# Fitting a nanobody to a helical face of Csm2

A greasy patch bordered by charged side chains sets a binder two chemical tasks: cover the nonpolar atoms closely, and leave the nearby charges with either water or a partner. That was the problem on this largely helical face of the CRISPR system Cms protein Csm2 from Desulfobacterales. All structures and binding effects described here were computed, and none was measured.

Target sequence: MRVADEIKAHFDKNKNHQFGDVPASTIVKWAESCKFKERQLTPTQMRRFYDAIRGVWDDPKMKNMADGDKLEEMFLARLIFLRPAFAGAVRKNKIPPAFKEIMDQSIQKVKKKKDMYKFVKFFEAIIQYAE

Starting nanobody (VHH): QVQLQESGGGLVQAGGSLRLSCTASGRTFRIRVMGWFRQAPGKDREFVAAINWRDGTTDNAGSVKGRFTISRDNAKNTVYLQMNSLKPEDTAVYYCAALFYDSEIGSLTIDYWGQGTQVTVSS

Here is the predicted structure of the unmutated complex.
């Protein structure tokens, strides 16, 4: 089963869950199962996207929030703005379509600070398991 | 449901300034965030700046911080991108985008893009 399908199935079964509600062991399993190779997911594209995600996470307003606080719309917008960049990278064969699908599904489940934390950890794990 | 029209592009010398406009029409009450993106020849479309439609808070990409300012005119349903200290690497087609809340997915989504406006910065 593709990792994107596993993520969808998880949230279909747990409709009131967001990304922060996913157990850490499941996050690691999903990231490990991606098995993206460097030729499929270039270090340049990974750095580009990671820098954008870290920019959101490292923002002082984010650091002042409690884990259960809802993200302001501008933080959500900064994540959503990655989707055109994913689409462009897929069209140019710089990232796999599966990576874009996984990212799109994950971003849709980020509503609160704790969701953002888990999403950052998921992205980092994907990088760590990529070869 | 929403139409976006960019204007204000053109040719300018390095160090110069331009102001882009994006006018929204149609069901504009649904817009939550407006943004600017750009696509240089041979490169991917990249984020430039965004503004919250209601409260006016803004965000800029690091590469344009201090040089570009996004703003909004509520009466005209228009967002602006003031581009100062322009560099040749700012040469691109600039696109306006609008984000709406999608109740089906419970999050923001991008539904509409403008046609783009060319900015060319000569050295």
């Amino acid at each position: 089963m593709r990792v994107a399908d596993e993520i969808k199935a998880h949230f279909d079964k747990n409709k009131n869950h967001q990304f922060g509600d996913v157990p850490a062991s499941t996050i690691v399993k999903w990231a490990e199962s991606c098995k993206f190779k460097e030729r499929q997911l270039t270090p340049t594209q990974m750095r580009r996207f990671y820098d954008a995600i870290r920019g959101v996470w490292d923002d002082p307003k984010m650091k002042n929030m409690a884990d259960g606080d809802k993200l302001e719309e501008m933080f959500l917008a900064r994540l959503i703005f990655l989707r055109p960049a994913f689409a462009g990278a897929v069209r140019k064969n710089k990232i796999p379509p599966a990576f874009k699908e996984i990212m799109d599904q994950s971003i849709q489940k980020v509503k609160k600070k704790k969701d953002m934390y888990k999403f950052v950890k998921f992205f980092e794990a994907i990088i760590q398991y990529a070869e | 449901q929403v139409q976006l029209q960019e204007s204000g592009g053109g040719l300018v010398q390095a160090g110069g300034s331009l102001r882009l406009s994006c006018t929204a029409s149609g069901r504009t009450f649904r817009i939550r965030v407006m943004g600017w993106f750009r696509q240089a020849p041979g490169k991917d479309r990249e984020f430039v700046a965004a503004i919250n439609w209601r409260d006016g808070t803004t965000d800029n990409a690091g590469s344009v911080k201090g040089r570009f300012t996004i703003s909004r005119d509520n009466a005209k349903n228009t967002v602006y991108l003031q581009m100062n200290s322009l560099k040749p690497e700012d040469t691109a087609v600039y696109y306006c985008a609008a984000l709406f809340y999608d109740s089906e997915i419970g999050s923001l989504t991008i539904d509409y893009w403008g046609q783009g406006t060319q900015v060319t910065v000569s050295s």

Numbering runs sequentially along each chain and follows no antibody scheme.

In the starting model, the target's nonpolar M74, L76, A77, I80, F81 and P84 were covered by the binder's V33 in CDR1, A50 in CDR2, L99, L108 and I110 in CDR3, and framework residues F37, F47 and W113. Around them, binder R32 formed a salt bridge with target E73, binder D59 with target R78, and binder D44 with target R48 and K92. Each mutant was built on the running best and compared with it.

## 1. W53L, T57S, S103E and I110L

In CDR2, W53 had no steady target contact and T57 only grazed target M74. In CDR3, S103 made no lasting contact, while I110 packed against target I80 and P84.

Predicted affinity was higher, and this mutant became the running best. L110 kept P84, and binder L108 picked up I80; the other mutations added no contacts. The differently branched leucine may have let CDR3 settle better, but no single mutation could be credited.

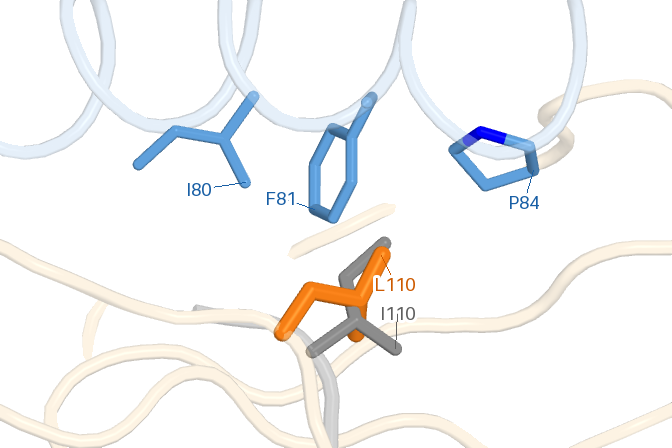
I110L beside target I80, F81 and P84, with the old side chain in gray, the new one in orange and target residues in blue. Dashes in these pictures mark polar contacts in a single prediction; the discussion ignores those that don't recur across predictions.

## 2. S107R

S107, in CDR3, lay against target K111.

Arginine here was computed to be favorable and was carried forward. R107 packed on target Q108 instead, the backbone of binder G42 gained a hydrogen bond to target K92, and binder N52 lost one to target E73. The longer side chain plausibly offered more packing surface, since it formed no salt bridge.

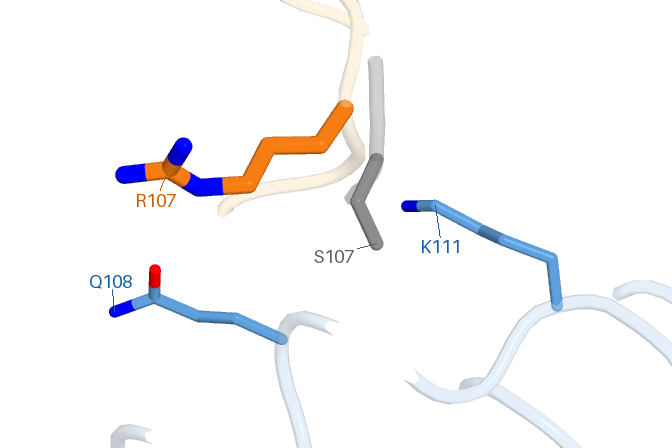
S107R with target Q108 and K111.

## 3. N52A and D55S

Both positions lie in CDR2. N52 now only brushed target E73 and M74, and D55 had no steady contact.

The pair was predicted to stabilize the complex and joined the running best. A52 still skimmed M74 and S55 stayed free, while the binder gained packing of V33 on target E73 and F37 on target P84, plus a salt bridge from D44 to target R91. Trimming a poorly paired amide may have allowed a closer fit, or losing a negative charge may have helped on the E73 side.

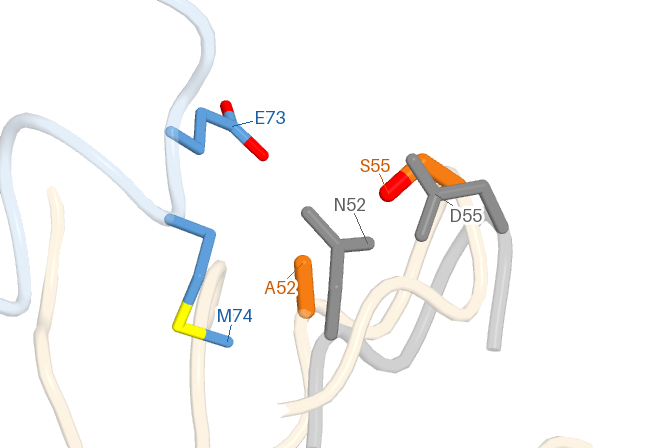
N52A and D55S with target E73 and M74.

## 4. R30S and L99I

R30, in CDR1, had no steady partner. L99, in CDR3, rested on target A77, I80 and F81, in the middle of the nonpolar patch.

Predicted affinity was lower, so the running best stood. I99 touched the same residues and S30 touched none, leaving the loss unexplained by contacts. Isoleucine branches closer to the backbone and may have fitted less comfortably, though this pair alone could not settle the cause.

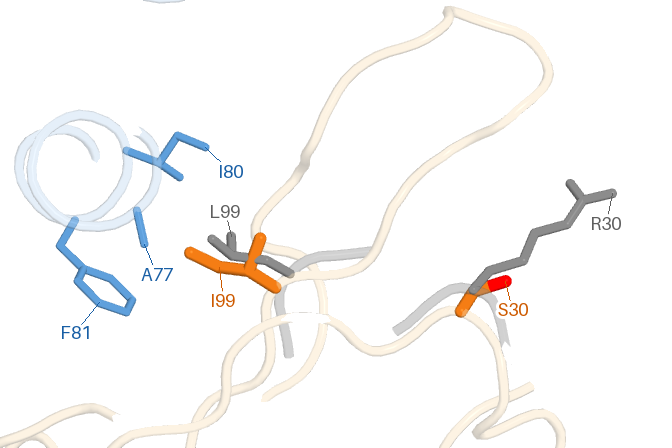
L99I and R30S, with target A77, I80 and F81.

## 5. R30S and I105R

Neither R30 nor CDR3's I105 held a steady contact in the running best, although I105 had touched target Q108 at the start.

The combination was predicted to be neutral and was not kept. Neither new side chain engaged the target, which probably explained why such large chemical changes mattered so little.

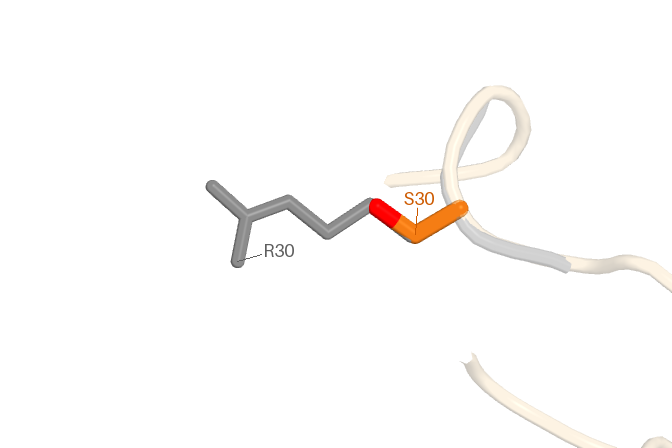
R30S, with no target residue close enough to draw.

## 6. R54K and L99A

In the running best, CDR2's R54 formed a salt bridge with target E73, and L99 covered target A77, I80 and F81.

This mutant was computed to be strongly unfavorable and was discarded. Neither K54 nor A99 kept a steady contact. Binder V33 lost target E73, and binder D44 moved from target G88 and R91 to Q45 and R48. Lysine keeps the charge but has less reach than arginine, and alanine lacks most of leucine's nonpolar bulk, so either could have contributed.

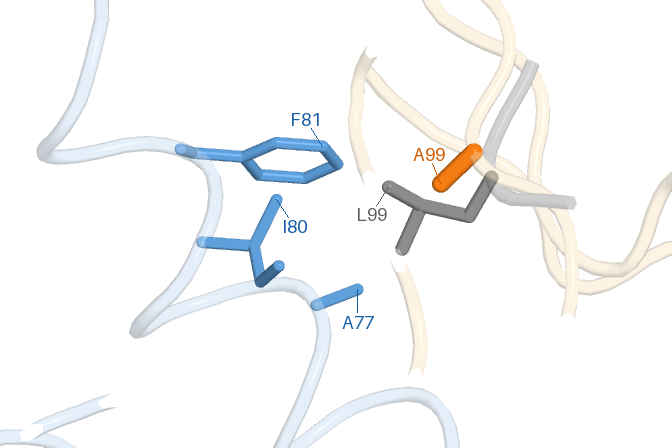
L99A with target A77, I80 and F81.

## 7. R32K, V33G, R54K and D59N

Binder R32 in CDR1 and R54 in CDR2 both paired with target E73. V33 packed on target E73, A77 and F81, while D59 lay against target M74 and formed a salt bridge with R78.

Predicted affinity was far lower, and the mutant was dropped. The model gave no reliable binding arrangement, so new contacts could not be read. Shortening both arginines, deleting a packing side chain and neutralizing the aspartate probably removed too much support at once; their separate costs remained unknown.

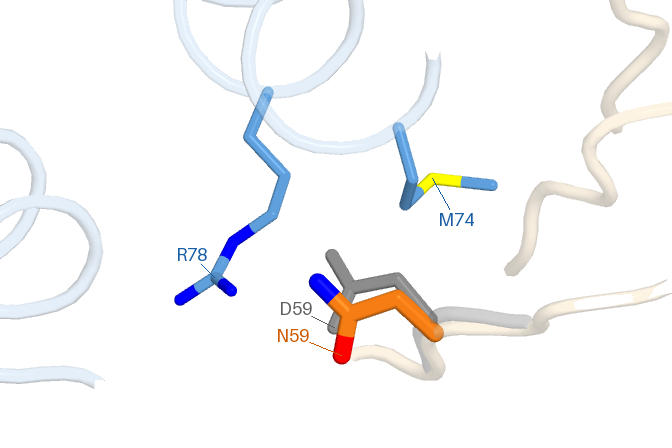
D59N with target M74 and R78, the mutant laid onto the earlier design's pose.

## 8. A52L

The small A52 in CDR2 made only glancing contact with target M74.

Leucine was predicted to destabilize the complex severely, and alanine stayed. L52 did pack on target E73 and M74, but binder V33 lost target E73, F37 lost target P84, and D44 shifted from target G88 toward Q45 and R48. The extra bulk likely acted as a wedge, making local contact at the expense of the wider fit.

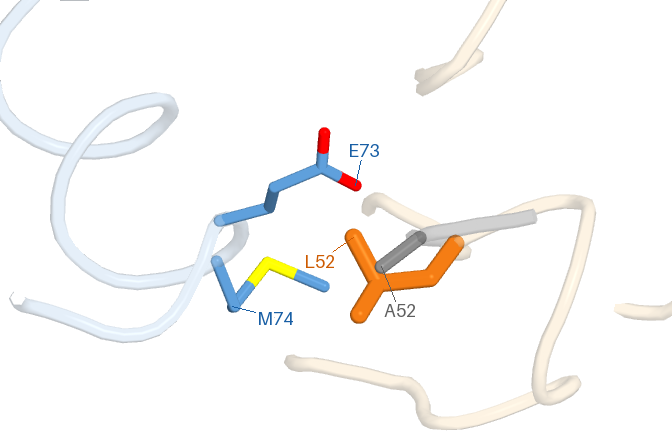
A52L with target E73 and M74.

## 9. M34V

M34, in CDR1, sat next to the interface residue V33 but had no steady target contact itself.

Predicted affinity was essentially unchanged, and the running best remained. V34 also stayed off the target, and binder F37 lost its packing on target P84 without evident cost. This position usually points into a nanobody's core, where another nonpolar residue may have been adequate.

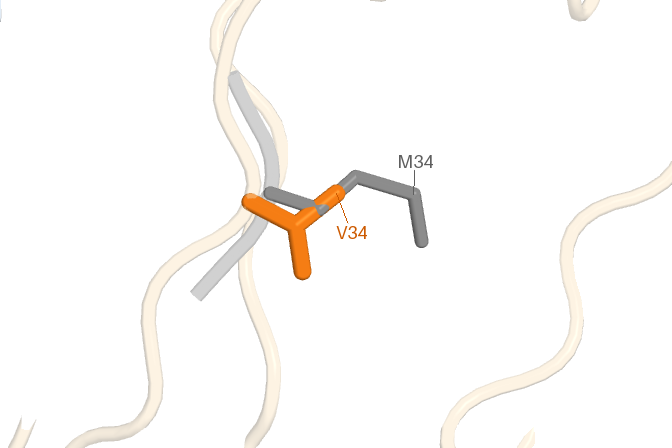
M34V, with no target residue near enough to show.

## 10. A52Y and S57E

Within CDR2, A52 just reached target M74, and S57 lightly touched target K61, E72 and M74.

Together the mutations were predicted to be highly deleterious and were rejected. The binder adopted a different pose, with Y52 hydrogen bonding to the backbone of target F81 and packing on P84 and A85, and E57 lying on target P84 and G88. As with leucine, tyrosine may have been too large for the original fit, although placing a glutamate near target E72 could also have hurt.

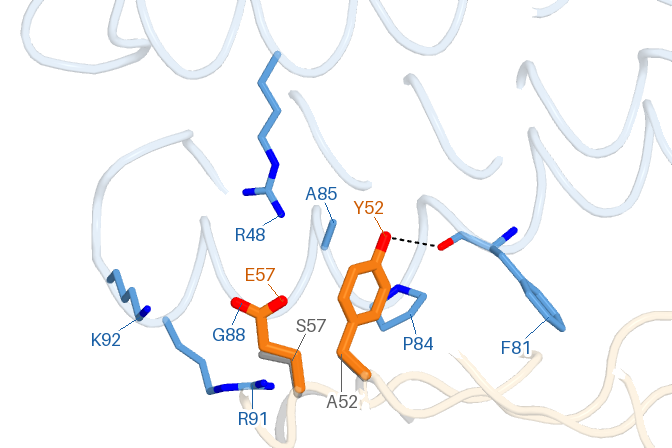
S57E and A52Y with target R48, F81, P84, A85, G88, R91 and K92, the old binder laid onto the new pose.

## 11. R30S

Here CDR1's R30, which lacked a steady target partner, was mutated alone.

The substitution was computed to be neutral and was not adopted. S30 made no contact either. This pointed to L99I as the likely source of the loss in mutant 4, suggesting that side-chain shape mattered at position 99.

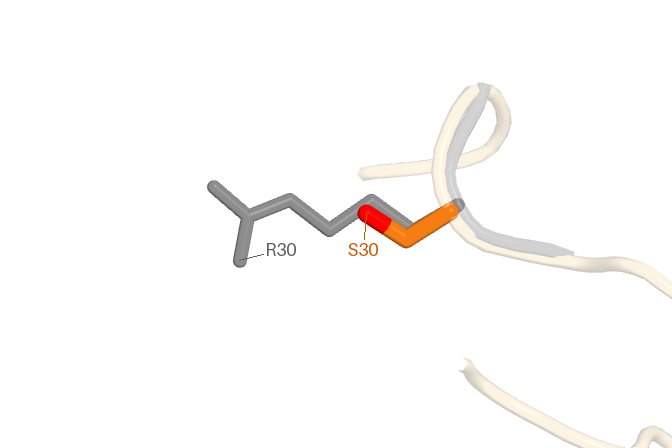
R30S, with no target residue within drawing range.

## 12. A50S and I51D

In CDR2, A50 packed against target M74 and F81, while I51 only grazed M74.

The pair was computed to be unfavorable, leaving the running best in place. S50 kept F81 but lost M74, which binder S57 now packed on. D51 still grazed M74, and binder V33 lost target E73. A hydroxyl against nonpolar surface, or a charge at the normally inward-facing position 51, could have carried a desolvation cost.

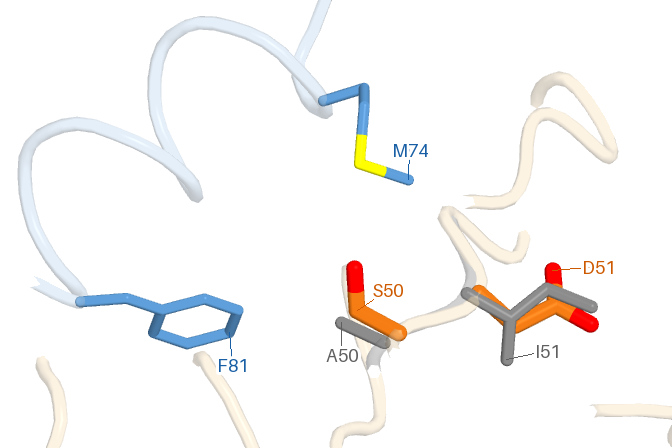
A50S and I51D with target M74 and F81.

## 13. D59E

D59, in CDR2, packed on target M74 and R78 and formed a salt bridge with the latter.

Predicted affinity stayed about level, so aspartate was retained. E59 reproduced both the packing and the salt bridge. The flexible target arginine presumably accommodated the extra methylene.

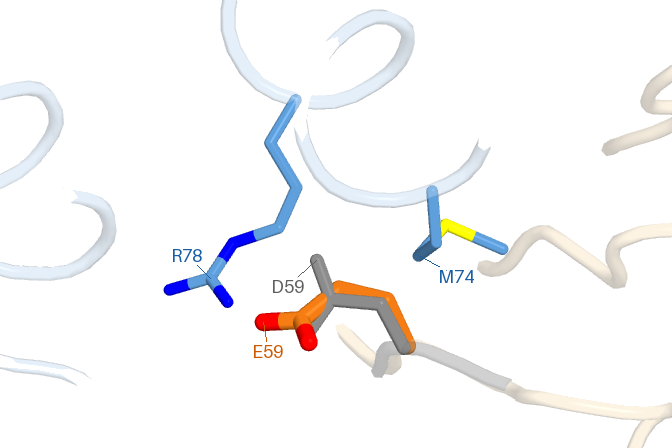
D59E with target M74 and R78.

## 14. T58V

T58, also in CDR2, made marginal contact with target M74.

Valine was predicted to be neutral, and the running best did not change. V58 was equally peripheral. Exchanging a hydroxyl for a methyl preserved the shape and apparently buried little extra surface.

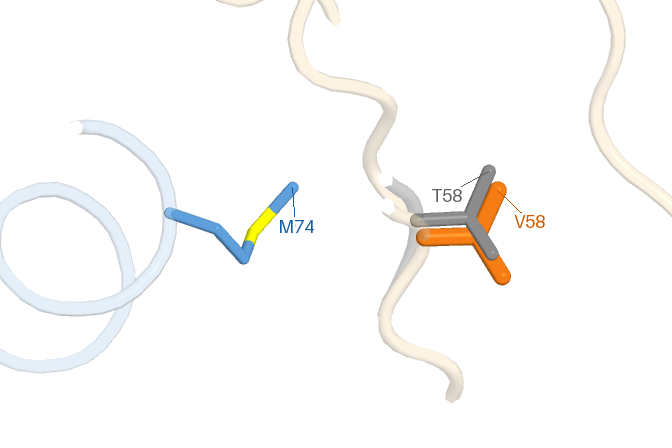
T58V with target M74.

## 15. L99A

CDR3's L99, seated on target A77, I80 and F81, was this time the only residue mutated.

Alanine was predicted to destabilize the complex greatly and was not kept. A99 scarcely reached F81. Binder F37 lost target P84, and binder D44 traded target G88 and R91 for R48. A gap over the nonpolar patch was the likely cause. L99A thus sufficed for a large loss, leaving the role of R54K in mutant 6 unresolved.

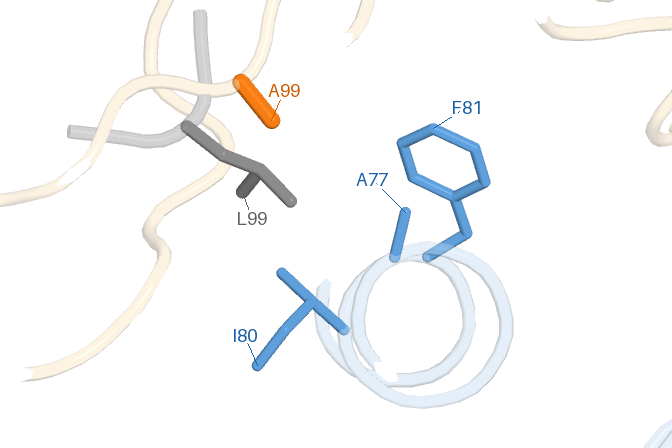
L99A with target A77, I80 and F81.

## 16. I51T

I51, in CDR2, had only a fleeting contact with target M74.

Predicted affinity hardly moved, and the mutation was set aside. T51 touched M74 just as lightly. An uncharged, similarly branched residue seemed acceptable here, although that did not establish whether aspartate caused the loss in mutant 12.

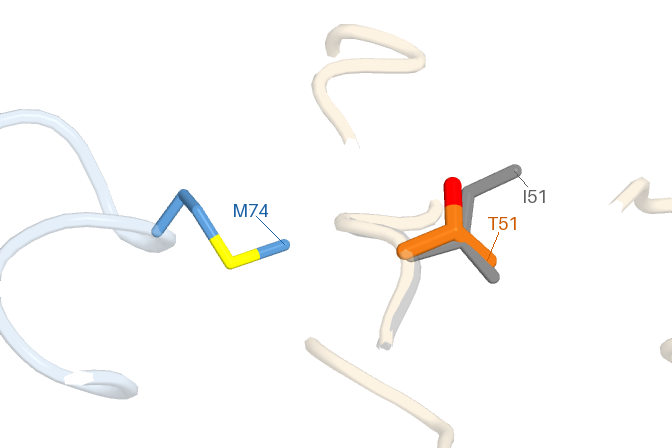
I51T with target M74.

## The final design and what the target wants

The best design overall was mutant 3, carrying N52A, W53L, D55S, T57S, S103E, S107R and I110L. Its modelled interface was confident, and its predicted affinity was far higher than that of the starting nanobody.

Final sequence: QVQLQESGGGLVQAGGSLRLSCTASGRTFRIRVMGWFRQAPGKDREFVAAIALRSGSTDNAGSVKGRFTISRDNAKNTVYLQMNSLKPEDTAVYYCAALFYDEEIGRLTLDYWGQGTQVTVSS

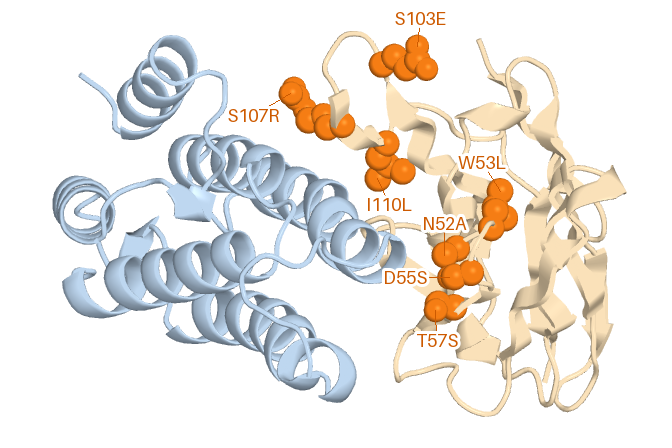
The whole final complex, with the target in pale blue, the binder in pale orange and side chains that differ from the start as orange spheres.

The predictions favored close nonpolar coverage of target A77, I80, F81 and P84. Binder L99 was the clearest requirement: alanine was very costly, and even isoleucine appeared to fit less well. V33, F37, F47, A50, L108, L110 and W113 completed this surface and extended it to target M74 and L76, though none was tested alone.

At the rim, the favored design placed binder R32 and R54 against target E73, D44 against target R91, and an acid at position 59 against target R78, where aspartate and glutamate served about equally. Arginine was preferred to serine at binder position 107, packing on target Q108 while the neighboring G106 backbone hydrogen bonded to target K111. Binder positions 30, 34, 58 and 105 tolerated the substitutions tried.

The predictions argued against shrinking L99, adding bulk at position 52, making positions 50 and 51 polar together, or weakening several salt bridges and packing contacts at once. They favored a small residue at position 52, where added contact came with a poorer overall fit.